Side-chain edits in a minibinder against a cyanobacterial restriction endonuclease

A tryptophan stood out on one helix of our target, a restriction endonuclease from Cyanophyceae. Beside it lay a tyrosine, a phenylalanine and a second tryptophan, forming an aromatic patch edged with arginines.

The target sequence, possibly one domain of the enzyme: MTQRQPDPNWIATYDSFFRRDAHQLLAWGYEDARTNINPTLEETEITGFIAEKIDKRFDDPDTPSRFERYYLGEDKPITGEGRTGKSRRRLDLVIEWSGCKPRPKYVFEAKRLRKQGYPISKYTGEDGLQPFVDGTAYAAQYPEAAMIGYIQSDNYEYWIRELTRKFTESNNGLSIIQELTQVEVIASLPNELVSQHDRSTGSPITVYHILLDCSEISI

The starting binder, 65 residues long: LKDLSKEELEELARLAAEVMAKQYNGDNSLPGFSPEERALYEKYAPQYPSVMELFAAVKKEYESR

Structure prediction before any mutation:
Amino acid sequence: MTQRQPDPNWIATYDSFFRRDAHQLLAWGYEDARTNINPTLEETEITGFIAEKIDKRFDDPDTPSRFERYYLGEDKPITGEGRTGKSRRRLDLVIEWSGCKPRPKYVFEAKRLRKQGYPISKYTGEDGLQPFVDGTAYAAQYPEAAMIGYIQSDNYEYWIRELTRKFTESNNGLSIIQELTQVEVIASLPNELVSQHDRSTGSPITVYHILLDCSEISI
Amino acid sequence: LKDLSKEELEELARLAAEVMAKQYNGDNSLPGFSPEERALYEKYAPQYPSVMELFAAVKKEYESR
């Protein structure tokens, strides 16, 4: 059988590779920043440390050369010594690919997860997941985005149960097409979750959920 | 292409997808190849009549595995 024309769905193949590379950069940033991270940090402080380490990976000669085509976006998280997290405008973590114009973007929105003060309803609510679903967020024109949960109390299993509970509530406002499913996008983050949501203002969005341990390091 | 390792095949498939995504967005320029990408491209490109036919074969092989 002779192949006569290129497969027109190359965009889906590209999207899969972009996802893997964006999640790998996050994983490296988190791994390298881990000793700076503890349960007292504000969201933007954790994101700032991760972003700093991603930038260092771009300069590392051992980083595969394909990553030379990626950049952190213009709204990079900023960590300042005299700045409180409460007075800082929240910043997205955005990975951009410089290989075409307009530059494709992969957006991470992060939320703290802590029993007191930062319940799962903040992760799924108007400052987290909801703007992706209702089409009001920065990433509304893109078919895919990721949420990051910074676990600052309890453990991964507790927060997965809380997320699952929220996704199964009646009238949760999330317009779920595909319920939470465990997925491995890259080997170093083997327990990601993925969900799919309808949007009234466009095509469905696929959201990856990456829960990172940000609790006190055990000795 | 059947003699490619899984890792080599992925590297070529990634390059192909990046080139095709650029073309889909109206950008016909090639990205700068890394040394690894260049070596794989140069090994297999002479076996095909064009870059596009090489990339189509790479995608087909990648999806079949």

None of these binders was made or assayed, so every structure and outcome is a prediction.

At the start, the binder's first helix lay across the target's W10, T13, Y14 and F17, while a loop and the second helix met the target's S65 and R69. Each mutant was made from, and compared with, the best design so far, which I'll call the incumbent.

The flag on our first mutant, R14→K/Y62→V, was a predicted loss of affinity. Both original residues, on the binder's first and third helices, had rested against the target's F17, and R14 had also formed a salt bridge with the target's D21. The mutant had no reliable placement. Lysine kept the charge, so lost packing seemed plausible, but I couldn't separate the edits.

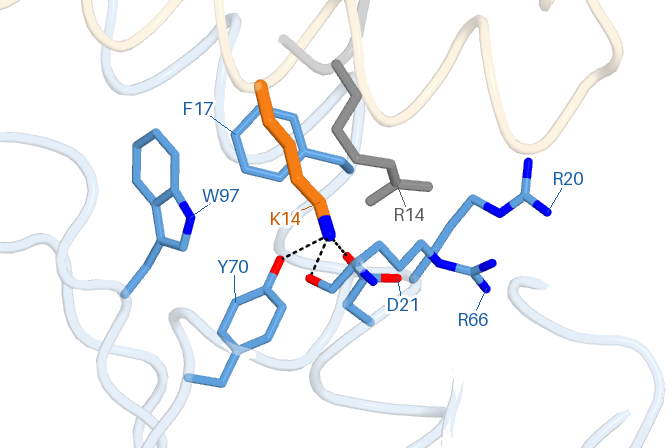
R14→K near target F17, D21 and R66, with the old side chain gray, the new one orange and target residues blue. Only one of the repeated predictions is pictured each time, with dashes for its possible hydrogen bonds; some don't hold up in repeat predictions, and the text doesn't count them.

With E10→L applied to the binder, predicted binding went down. This first-helix glutamate had paired with the target's R20. Leucine cannot make a salt bridge, which may explain why the mutant settled into no convincing position.

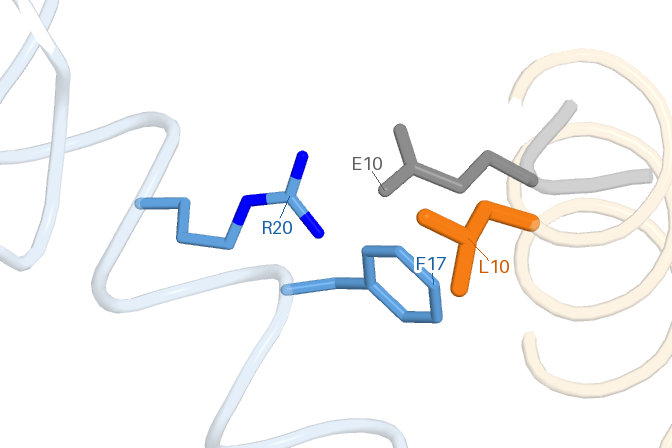
E10→L laid onto the earlier pose, beside target F17 and R20.

With M52→E engineered in, the target was predicted to find the binder a tighter partner. Neither side chain at this third-helix position touched the target consistently. The binder shifted, though: its A17 and E18 reached the target's F17, and E18 hydrogen-bonded to the target's W97, while its A16 and A17 left the target's W10. Any benefit seemed indirect. This mutant became the incumbent.

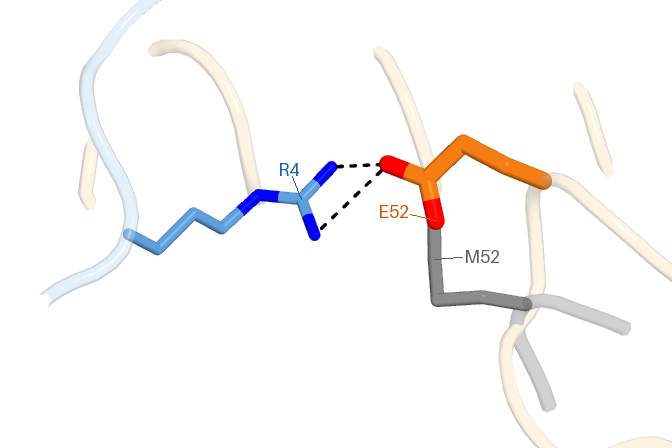
M52→E near target R4, with the old binder laid onto the new pose.

Next came E18→Y/A21→K, which was expected to weaken the complex. On the first helix, tyrosine lay against the target's Y14 and W97 and hydrogen-bonded to its Y70, but gave up glutamate's salt bridge to its R69. Lysine met the target's W10 and Y14, where alanine had met T13, F17 and W97. The binder moved, and its K22 lost a hydrogen bond to the backbone of the target's G99. Either edit could have been responsible.

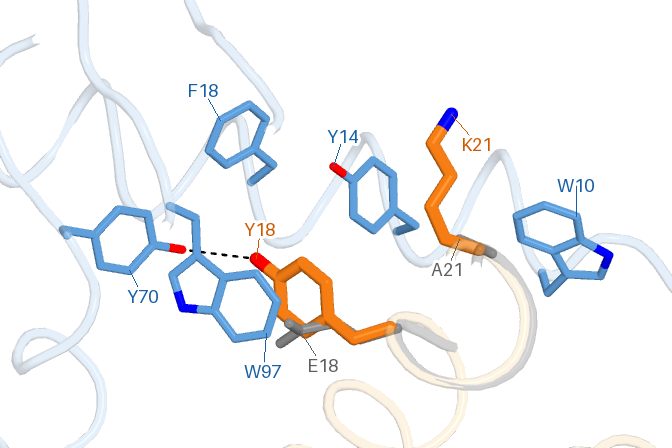
E18→Y/A21→K among target W10, Y14, Y70 and W97, with the old binder laid onto the new pose.

What Y24→E did to predicted binding was weaken it greatly. The tyrosine, late in the first helix, had leaned on the target's R4 and D7, and the mutant could not be placed with confidence. I suspected the cost of losing a broad ring while putting a negative charge near that aspartate.

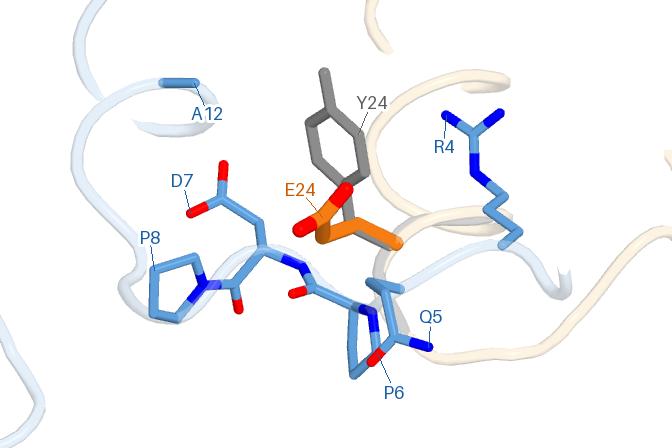
Y24→E laid onto the earlier pose, near target R4, P6 and D7.

My read on F33→Y, from the prediction, was probably a large loss in affinity. This loop phenylalanine had lain against the target's R69, and with tyrosine no dependable arrangement emerged. Only a hydroxyl had been added, so perhaps the ring's tip had no room for a polar group.

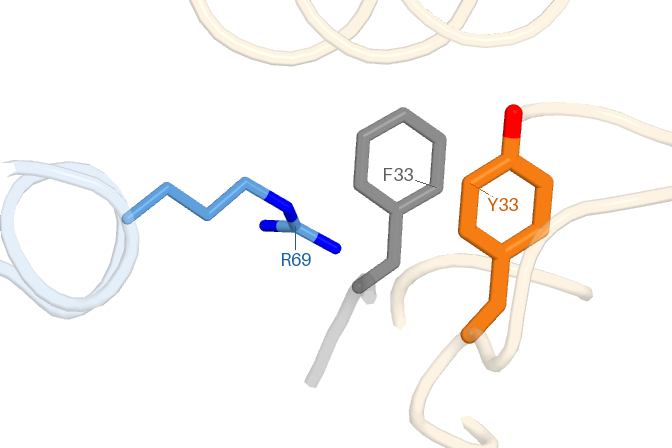
F33→Y beside target R69.

E52→A was flagged as making possibly no difference to computed affinity. Glutamate had made no lasting contact, and alanine only grazed the target's P6. The binder shifted, its A17 trading the target's F17 for Y14 and its M20 regaining the target's W10. The earlier gain may therefore have owed more to removing methionine than to adding charge. The incumbent kept E52.

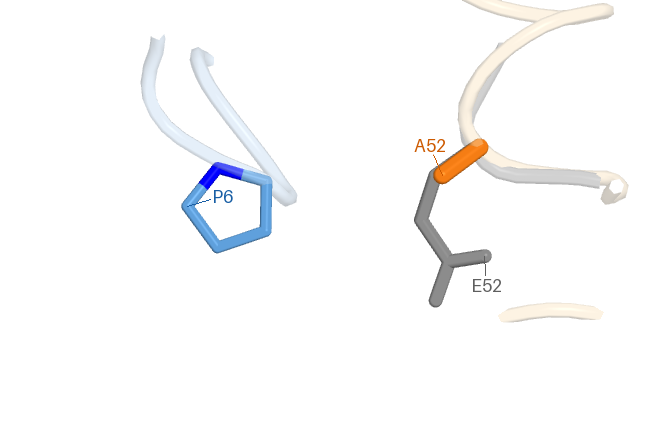
E52→A near target P6, with the old binder laid onto the new pose.

When A21→Q was applied, modelled binding went up. Alanine had touched the target's T13, F17 and W97, whereas glutamine reached W10, Y14 and W97. The binder's A17 and E18 also moved from the target's F17 to Y14. A longer, uncharged side chain can lay its amide along aromatic rings, which may have suited this patch. Q21 joined E52 in the incumbent.

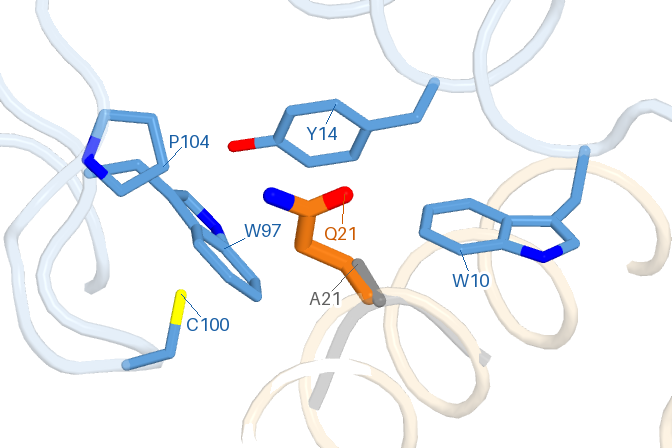
A21→Q among target W10, Y14 and W97, with the old binder laid onto the new pose.

With F33→M built in, the target was expected to find a far looser partner. The ring that had met the target's R69 was gone, and the binder's placement became uncertain. Methionine is hydrophobic but flexible, with no flat face to offer an arginine. Taken with the tyrosine result, this suggested a need for phenylalanine's particular shape.

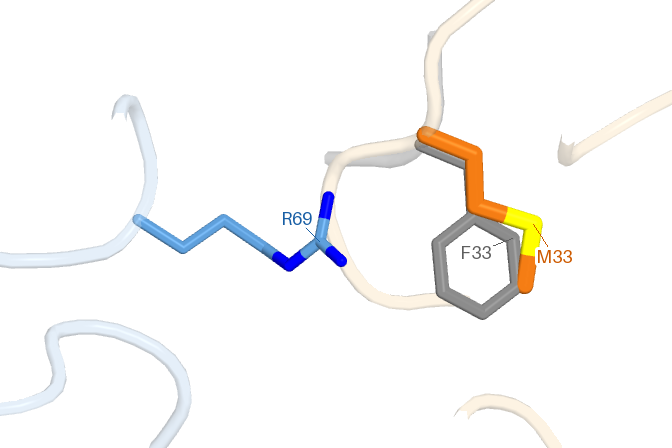
F33→M laid onto the earlier pose, beside target R69.

The pair R14→N/A17→P was expected to weaken the complex severely. On the first helix, arginine had stretched along the target's F17 and R66, and alanine had sat against its T13 and Y14. No trustworthy model of the complex resulted. Asparagine has less reach and proline disrupts helices, but this mutant alone couldn't apportion the blame.

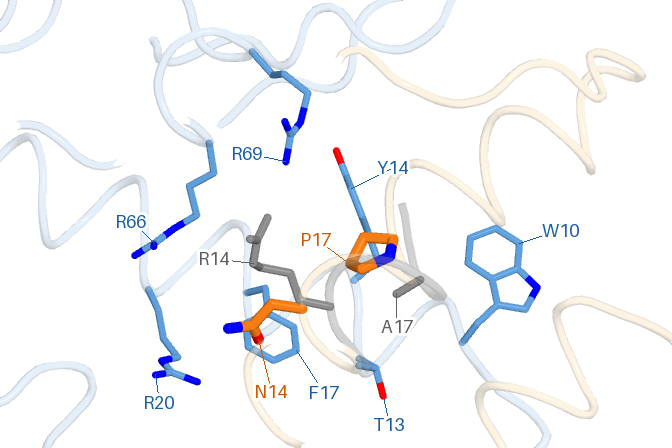
R14→N/A17→P laid onto the earlier pose, near target T13, Y14, F17 and R66.

What K60→Q did to predicted binding was leave it about as it was. Neither residue at this third-helix position held onto the target. Elsewhere, the binder's R14 moved away from the target's like-charged R69 and paired with its D21, without evident benefit. K60 stayed.

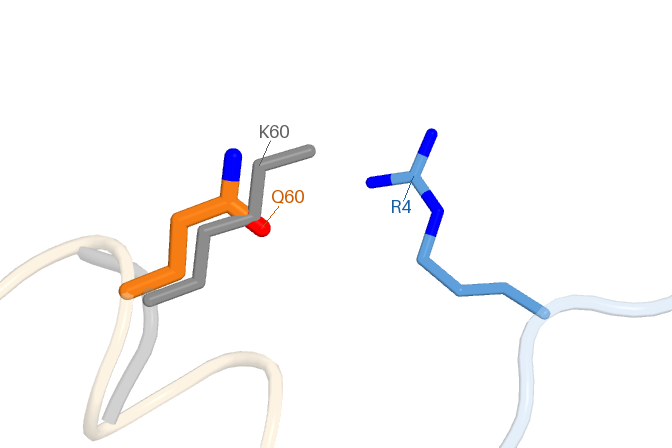
K60→Q shown with target R4.

My read on A17→P alone was probably a steep drop in modelled affinity. Proline touched the target's Y14 and W97 in place of T13 and Y14, and as the binder shifted, its E18 and Q21 came off that tyrosine. Proline lacks the backbone hydrogen that a helix needs, so distortion was a likely cause. This edit could have accounted for the earlier pair's result, leaving the effect of R14→N unknown.

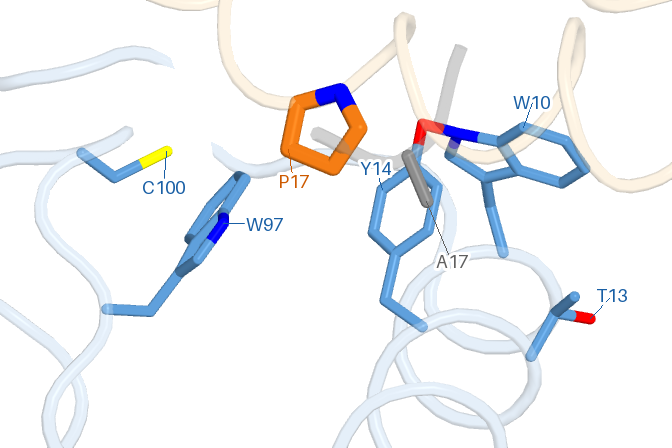
A17→P near target T13, Y14 and W97.

The flag on E37→D was a large predicted loss of affinity. This second-helix glutamate had formed a salt bridge with the target's R69, and the mutant found no clear seat on the target. Aspartate carries the same charge on an arm one carbon shorter, so reach appeared to matter.

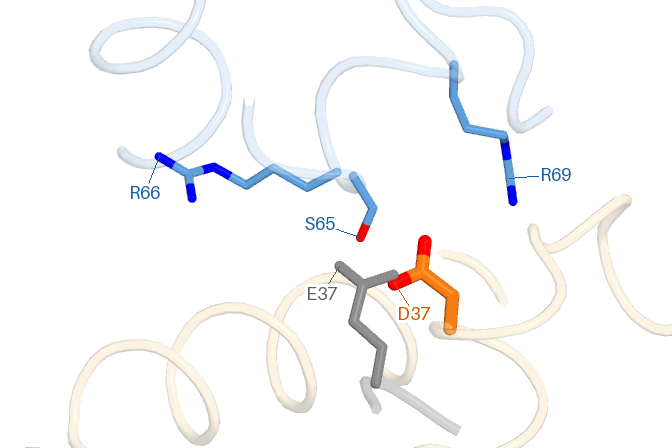
E37→D near target S65, R66 and R69.

Once M20→L was applied, computed binding went up. Both side chains rested on the target's W10 from the first helix, so the contacts alone didn't explain the gain. Leucine is less flexible and may have presented a better-defined surface to the ring. L20 was carried forward.

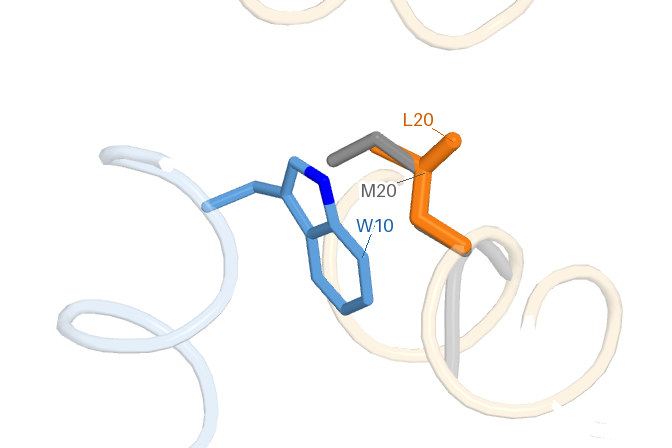
M20→L beside target W10.

With A17→V/S29→G engineered in, the target was predicted to find a tighter partner. Valine kept alanine's contacts with the target's T13 and Y14 and added W10 and F17. Binder position 29, in the loop, made no steady contact before or after. Better filling of the aromatic patch was the tempting explanation, but glycine might have helped the loop turn, and neither edit was tried alone. Both entered the incumbent.

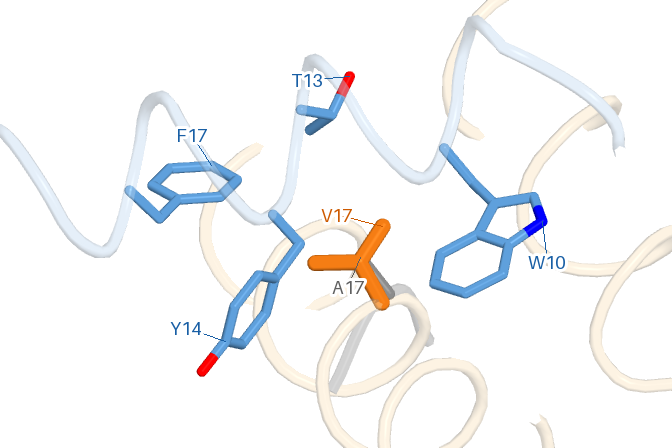
A17→V among target W10, T13, Y14 and F17.

Then came L20→V, expected to weaken the complex greatly. Valine still touched the target's W10, but amid other small rearrangements, the binder's E10 left the target's F17 and its S34 lost a hydrogen bond to the target's S65. Being shorter than both leucine and methionine, valine may have covered the tryptophan less well.

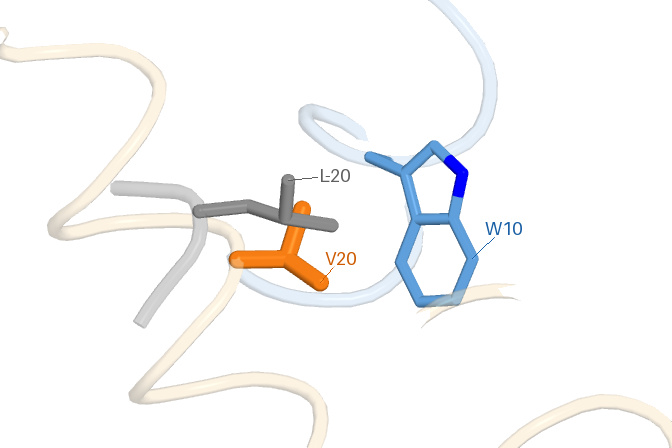
L20→V beside target W10.

My read on Q21→D was probably a large loss in predicted affinity. Glutamine had lain against the target's Y14 and W97, and aspartate left the binder without a credible position. A short, charged side chain is costly to strip of water, and those rings presumably offered little in return.

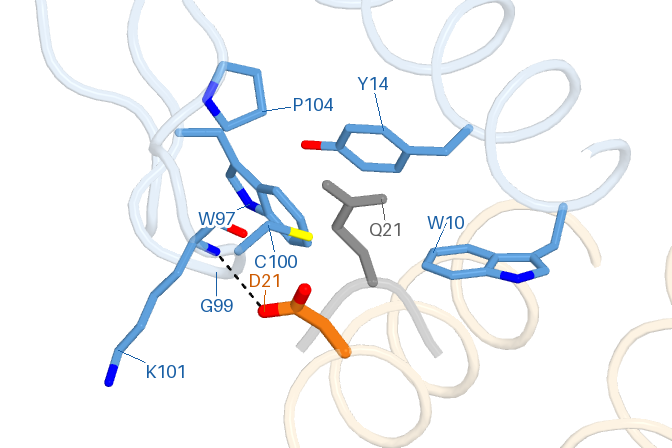
Q21→D near target W10, Y14 and W97.

The best design was therefore the incumbent carrying A17→V/M20→L/A21→Q/S29→G/M52→E. It was predicted to bind far better than the starting binder, with a confidently modelled interface.

Its sequence: LKDLSKEELEELARLAVEVLQKQYNGDNGLPGFSPEERALYEKYAPQYPSVEELFAAVKKEYESR

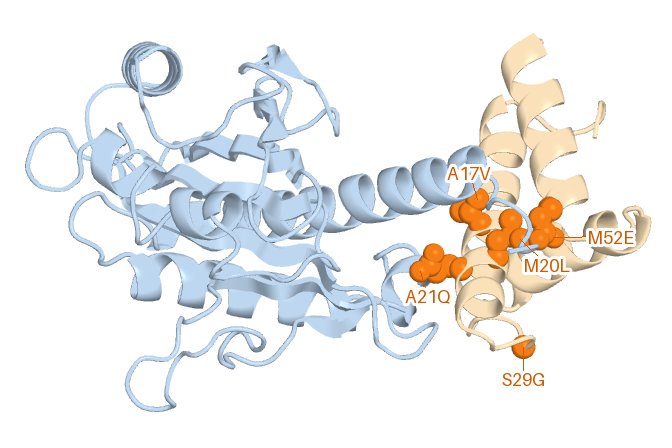
The final complex, with the target pale blue, the binder pale orange and side chains that differ from the start as orange spheres.

So what did this target want? At the aromatic patch, the predictions favored an unbroken first helix bearing uncharged side chains of well-matched size. That meant leucine at binder position 20 against the target's W10, and glutamine at 21 against its Y14 and W97. Valine at 17 nestled among the target's W10, T13, Y14 and F17, though it shared its credit with glycine at 29.

Around the edge, they favored long acidic side chains facing arginines: the binder's E10 for the target's R20, and its E37 and, less certainly, E18 for the target's R69. They also favored keeping the binder's rings, with F33 against that same R69 and Y24 ending up on the target's W10. The binder's R14 stayed on the target's F17 and R66 but was never edited alone.

The predictions argued against proline at binder position 17, acids at 21 or 24, and leucine at 10. They also warned against swaps that looked conservative, since valine at 20, tyrosine or methionine at 33, and aspartate at 37 each carried a large computed cost.